Engineer: The target is the molybdopterin synthase sulfur carrier subunit from Gemmatimonadota.

Target sequence: MEVTVLFFAAHRERVGTADVVVSLPDRATVGTLLSELRARGGGWADLPSAPAVAVNRSYANVDSELSDGDEVALIPPVAGG

Starting minibinder: SRHNNRQFGIIVASFRRAVELADRATDPAKKRSLKLQAQSSSEIGEYLVKDIPFSPELKRQFEEALAAWEKVRPQ

Modelled complex:
């Protein structure tokens, strides 16, 4: 399946793009996605291991299951988080 | 939902705080860092508010924070 990942502010600066499409195995979770992103190395490895995440504009947990066509936004921490 | 309203409230509070701190900061590096945090909160807030109804009070607070941010952003 494929999901679209959105990046804001500091995360966008670290990865060098505002968005990316990621191919994932069926029944992948938010946690699977986060691991795949960080595995890209470079600025991608600087992404937090457990950021706040919104799936289709609704906050989700690391164990939330993803679906094909989902939009996943990584929410940067506030004020030094 | 109630969860989304609570999370939006956290974003709005954090946005307001980042704008206030950036406005007061005298160290250029610290001011830049705080402005990046404010920009992040504004983008997230606009992303979340676009298609999800929130309480009128939270939406008003977000709009007030956006107005304050416009005054601080060019500093």

All structures and outcomes here are computed predictions, so real binding may differ.

The first trial puts leucine in place of both His3 and Tyr47 on the binder. What happens?

Analyst: His3 rests against the target's Tyr59. Tyr47 touches target Leu6, Phe8 and Ala73, and hydrogen-bonds to Glu71 and the Arg57 backbone. The variant is predicted to bind worse, with no reliable pose. Losing the well-connected tyrosine is the likelier cause, though the changes aren't separated.

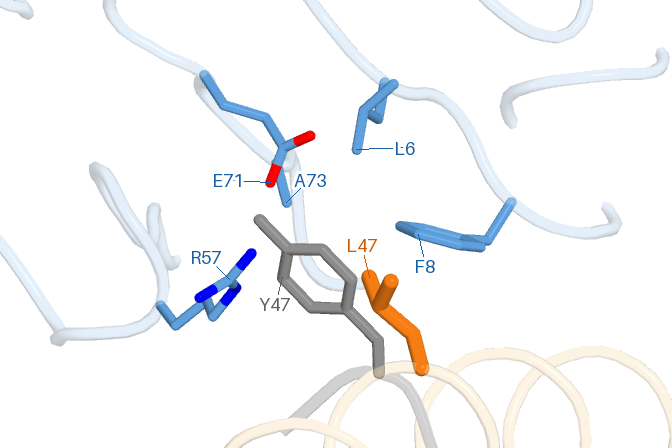
Leucine (orange) in place of binder Tyr47 (gray), with target Leu6, Phe8, Arg57, Glu71 and Ala73 in blue. The close-ups each come from a single predicted structure, whose polar contacts are dashed; the text counts only contacts that most of the models share.

Engineer: What about serine in place of Asn4, in the binder's first helix?

Analyst: Asn4 hydrogen-bonds to target Ser58. Predicted binding is about the same, so the change isn't kept. Serine only grazes target Arg57 and Ser58, while binder Glu43 loses its packing against target Phe8, and binder Asp51 its salt bridge to Arg57. These contacts seem dispensable here.

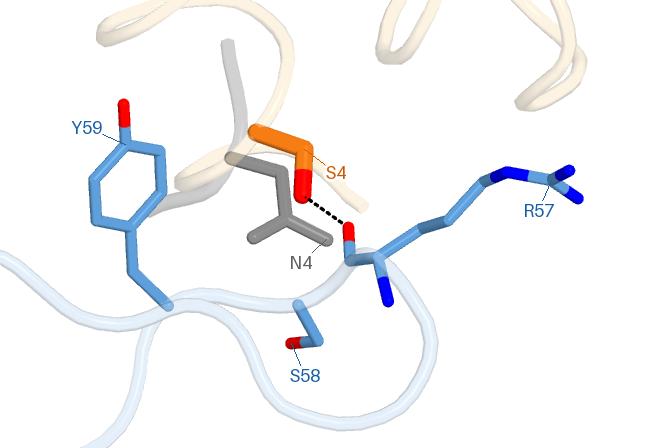
Serine in place of Asn4, near target Arg57, Ser58 and Tyr59.

Engineer: And glutamate in place of Tyr47, in the second helix?

Analyst: That removes the ring lying against target Leu6 and Phe8. It comes out behind in the prediction, and its placement is uncertain. A negative charge probably suits neither that greasy patch nor the target's nearby Glu71.

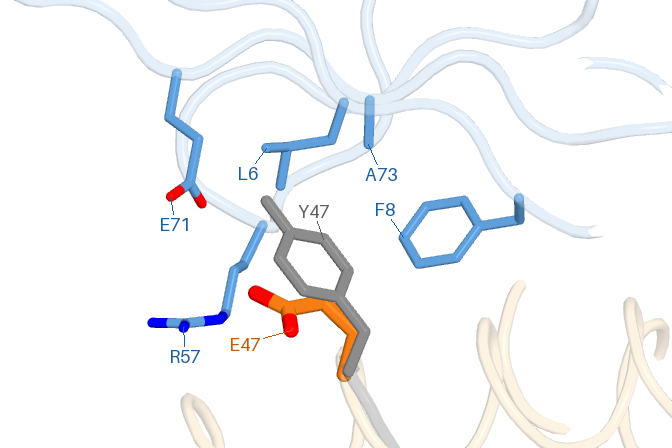
Glutamate in place of Tyr47, overlaid on the earlier pose beside target Leu6, Phe8 and Glu71.

Engineer: Suppose the binder has arginine in place of Ile44 and histidine in place of Tyr47?

Analyst: Ile44 sits against target Phe8, Ile75 and Pro76, adjoining the tyrosine's patch. The predicted effect is strongly negative, and no convincing complex emerges. Arginine may force a bulky charge among nonpolar groups while histidine covers less than tyrosine, but their shares are unknown.

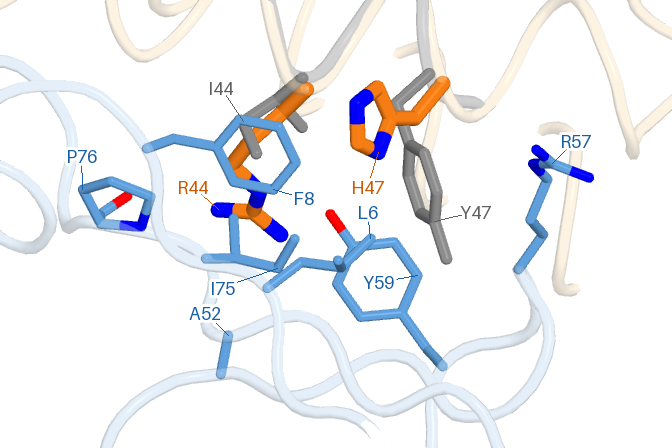
Arginine in place of Ile44 and histidine in place of Tyr47, overlaid on the earlier pose near target Leu6, Phe8, Ile75 and Pro76.

Engineer: How does arginine in place of the binder's Leu36 fare?

Analyst: This second-helix leucine just brushes target Ala9. The prediction is essentially unchanged. Arginine finds no stable partner, so it may simply point into solvent.

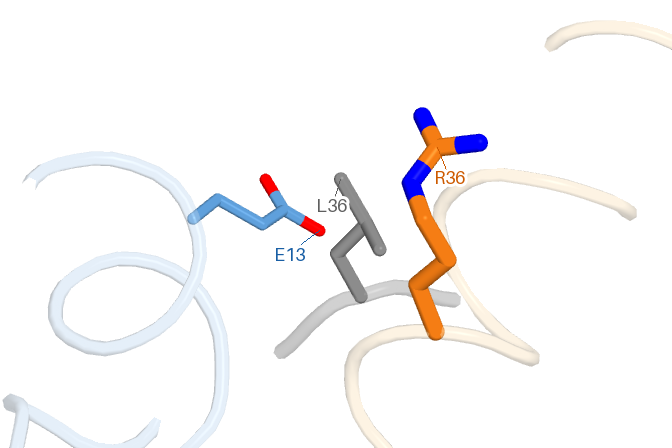
Arginine in place of Leu36, with target Glu13.

Engineer: What of alanine in place of Leu36, with serine in place of Leu48?

Analyst: Binder Leu36 has that faint Ala9 contact, and Leu48, along the same helix, leans on target Tyr59. The pair underperforms in silico and lacks a dependable pose. Lost hydrophobic cover for Tyr59 is plausible, though either change could be responsible.

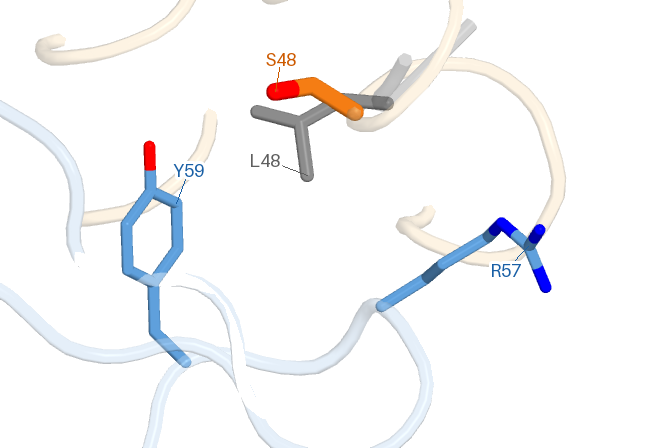
Serine in place of Leu48, near target Arg57 and Tyr59.

Engineer: And glycine in place of Gln7, in the binder's first helix?

Analyst: Gln7 also lies against target Tyr59. The variant comes out about level. Glycine hardly reaches that ring, and binder Glu43 stops packing against target Phe8, suggesting neither contact is essential.

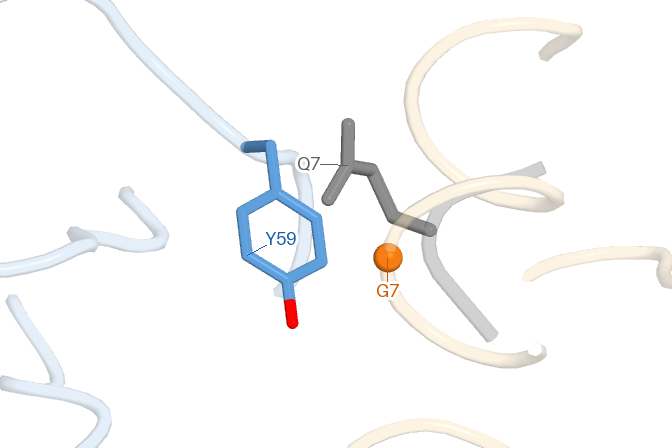
Glycine in place of Gln7, beside target Tyr59.

Engineer: What does tyrosine in place of the binder's Asp51 do?

Analyst: Asp51, ending the second helix, forms a salt bridge with target Arg57. The change is predicted to diminish binding, leaving no trustworthy pose. That bridge disappears harmlessly in the Asn4 trial, so the bulky ring may be the trouble.

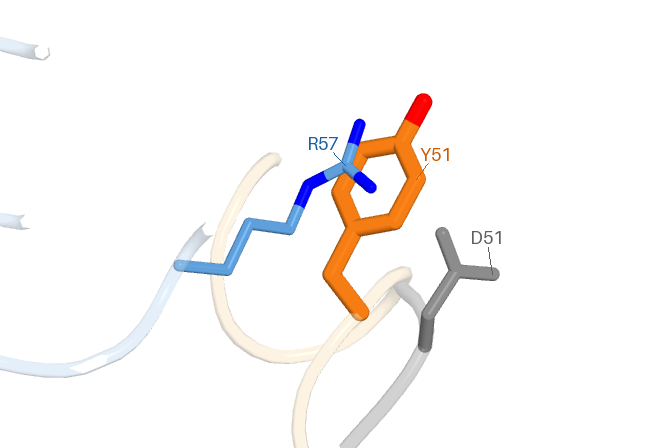
Tyrosine in place of Asp51, overlaid on the earlier pose beside target Arg57.

Engineer: How about lysine in place of Gln7 and glutamate in place of Gln37?

Analyst: Binder Gln7 meets target Tyr59, while Gln37, in the second helix, skims target Ala79. The predicted effect is roughly neutral, so the start remains the best design so far. Lysine keeps the Tyr59 contact, presumably through its hydrocarbon stem, and glutamate makes no lasting contact.

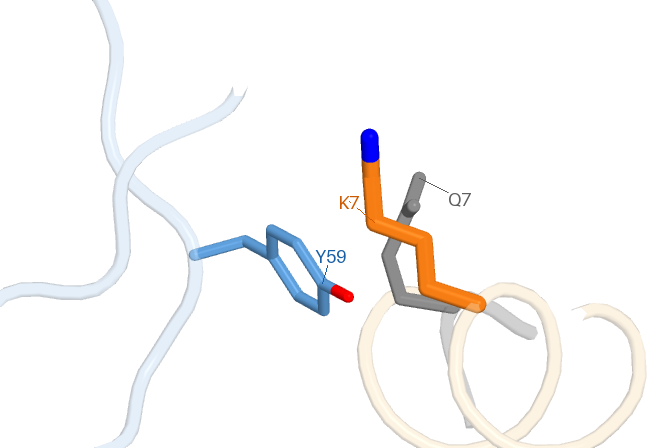
Lysine in place of Gln7, beside target Tyr59.

Engineer: And valine in place of Ser41, in the binder's second helix?

Analyst: Ser41 scarcely reaches target Val78. Predicted binding holds about steady. Valine does settle against Val78, but that small hydrophobic contact apparently adds little.

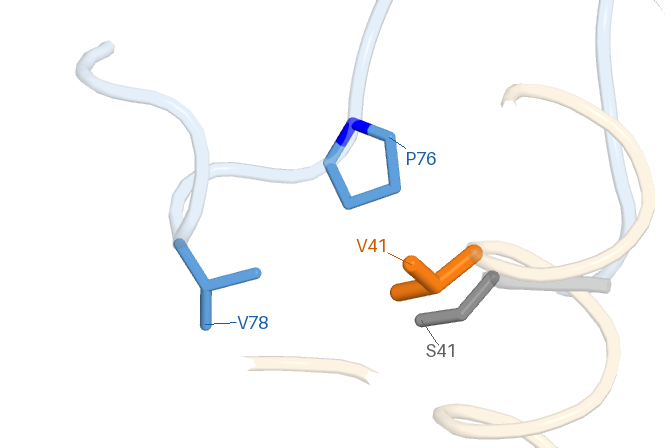
Valine in place of Ser41, near target Pro76 and Val78.

Engineer: What happens with alanine in place of Ile44?

Analyst: That trims the binder side chain facing target Phe8, Ile75 and Pro76. It is predicted to bind far better and becomes the best design so far. Alanine still touches Phe8 and Pro76, while binder Ile10, Ile11 and Leu36 now meet target Val78, Ile75 and Ala9, respectively. The smaller residue probably lets both helices sit closer.

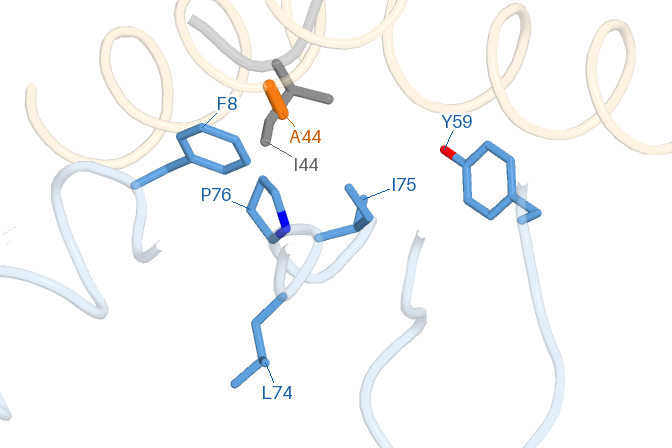
Alanine in place of Ile44, with target Phe8, Ile75 and Pro76.

Engineer: With Ala44 carried forward, what about histidine in place of its neighbour Glu43?

Analyst: Glu43 touches target Phe8 and Ala9, hydrogen-bonds to the Ala9 backbone and forms a salt bridge with Arg12. The variant falls far behind in the prediction, without a credible pose. Histidine, mostly uncharged, probably cannot serve both polar partners as a carboxylate does.

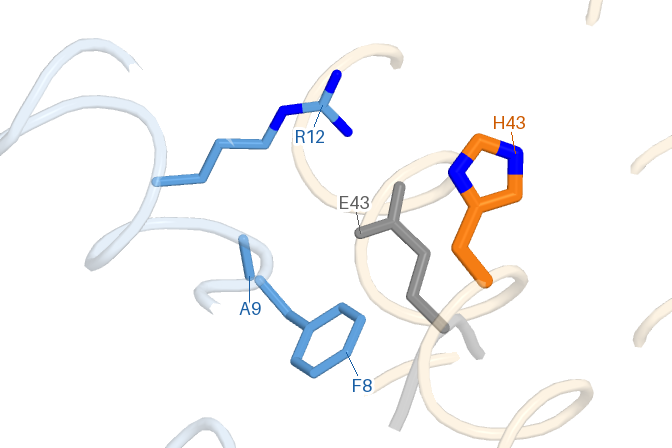
Histidine in place of Glu43, near target Phe8, Ala9 and Arg12.

Engineer: And tryptophan in place of Asn4, with leucine in place of Glu43?

Analyst: Binder Asn4 now hydrogen-bonds to target Ser58 and the Tyr59 backbone, while Glu43 holds target Ala9 and Arg12. The pair is predicted to diminish binding sharply, and the binder's position is unresolved. Leucine cannot make glutamate's polar bonds, and tryptophan may crowd its site, but neither effect is isolated.

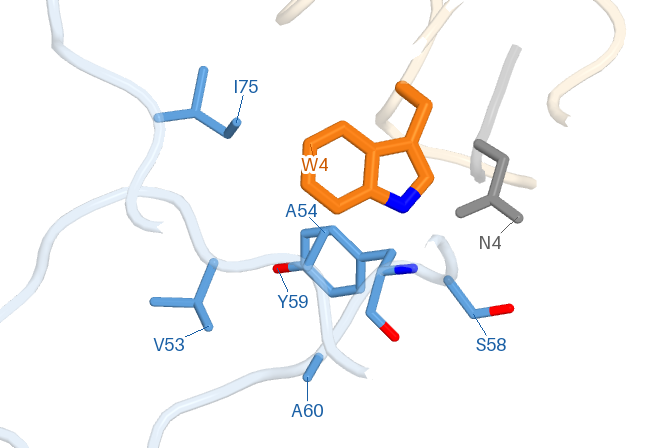
Tryptophan in place of Asn4, with target Ala54, Ser58, Tyr59 and Ile75.

Engineer: What about phenylalanine in place of the binder's Ser41?

Analyst: In this design, serine lightly touches target Pro76. The variant outperforms in silico and is now the best design so far. The ring spans target Pro76, Pro77 and Val78, apparently outweighing the loss of binder His3's contact with target Tyr59 and of the Asp51 salt bridge. It reaches more of this nonpolar loop than valine does, though the valine trial lacks Ala44.

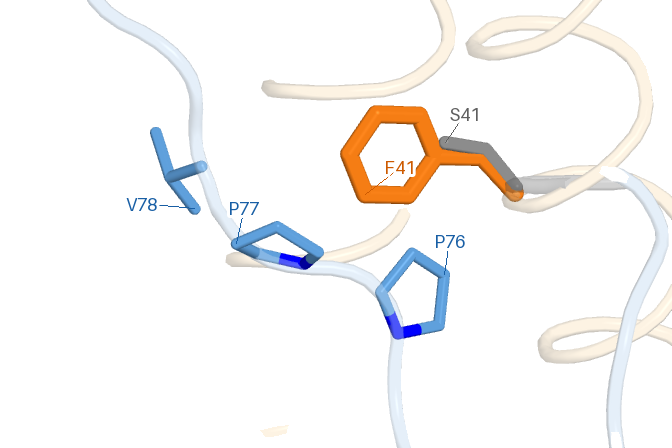
Phenylalanine in place of Ser41, beside target Pro76, Pro77 and Val78.

Engineer: Keeping Phe41, how does phenylalanine in place of Leu36 do?

Analyst: Binder Leu36 now nestles against Ala9, Ala10 and Glu13 on a target helix. This variant is predicted to bind far worse. Phenylalanine retains Ala9 and Glu13 but loses Ala10. The rigid ring may fit poorly, though the contacts alone don't explain so large a drop.

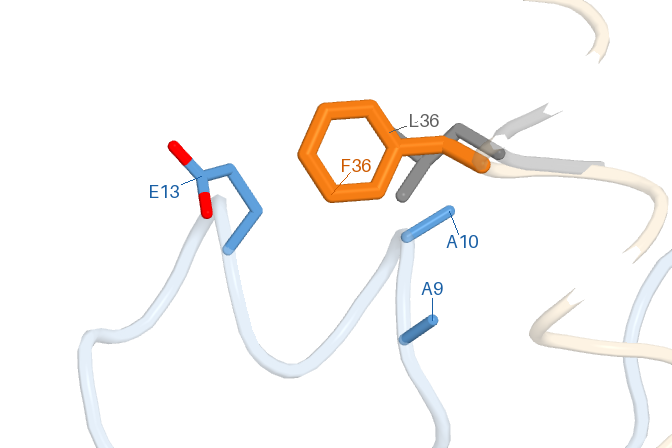
Phenylalanine in place of Leu36, near target Ala9, Ala10 and Glu13.

Engineer: And leucine in place of Ile11, together with arginine in place of Asp51?

Analyst: Ile11, in the binder's first helix, contacts target Ile75, and Asp51 rests against target Arg57. The predicted effect is positive, so both changes stay. Leucine only grazes target Tyr59, Ile75 and Val78. Arginine makes a salt bridge with target Glu71 and a backbone hydrogen bond with Arg57. Binder Asn4 and Phe54 gain packing against target Tyr59, and binder Ile52 against Ser58, while Tyr47 loses its Arg57 packing. The new charge pair may help, but neither change appears alone.

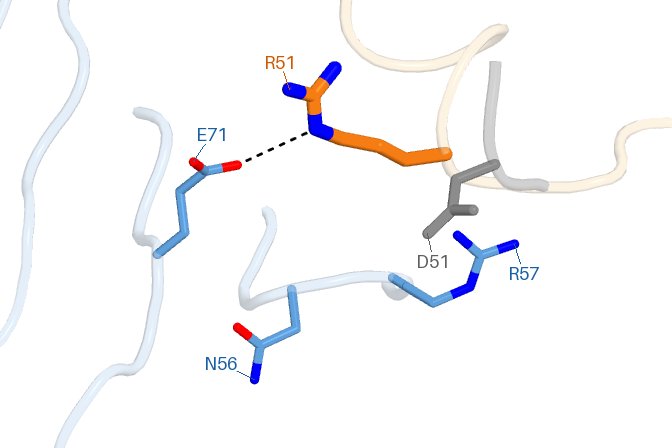
Arginine in place of Asp51, with target Asn56, Arg57 and Glu71.

Engineer: Which design is best overall?

Analyst: The one combining Leu11, Phe41, Ala44 and Arg51. It has a confidently modelled interface and is predicted to bind far better than the start.

Its sequence: SRHNNRQFGILVASFRRAVELADRATDPAKKRSLKLQAQSFSEAGEYLVKRIPFSPELKRQFEEALAAWEKVRPQ

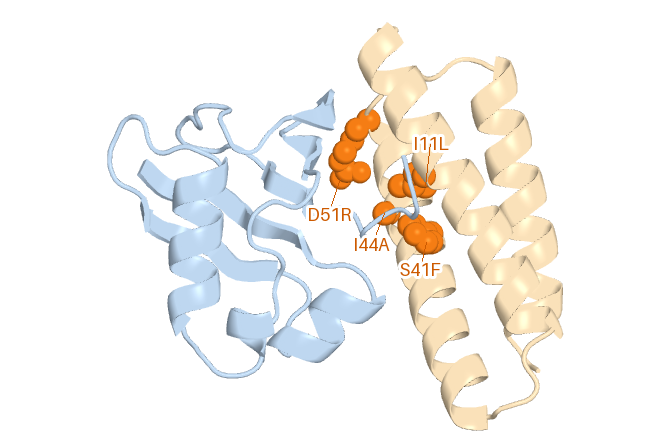
The final complex, with the target pale blue, the binder pale orange and side chains differing from the start as orange spheres.

Engineer: So what does this target want from a binder?

Analyst: The predictions favor a closely fitted second helix. It carries tyrosine at 47 for the target's Leu6, Phe8 and Glu71, glutamate at 43 for Arg12 and the Ala9 backbone, and a small residue at 44 against Phe8 and Pro76. An aromatic ring at 41 suits the target's proline-containing loop. Leucine fits at 36 and probably at 48, and arginine at 51 looks useful, at least alongside Leu11. On the first helix, positions 4 and 7 seem more forgiving, judging from the starting design.

The predictions argue against replacing the binder's Tyr47 or Glu43, restoring bulk at 44, or placing phenylalanine at 36 or tyrosine at 51.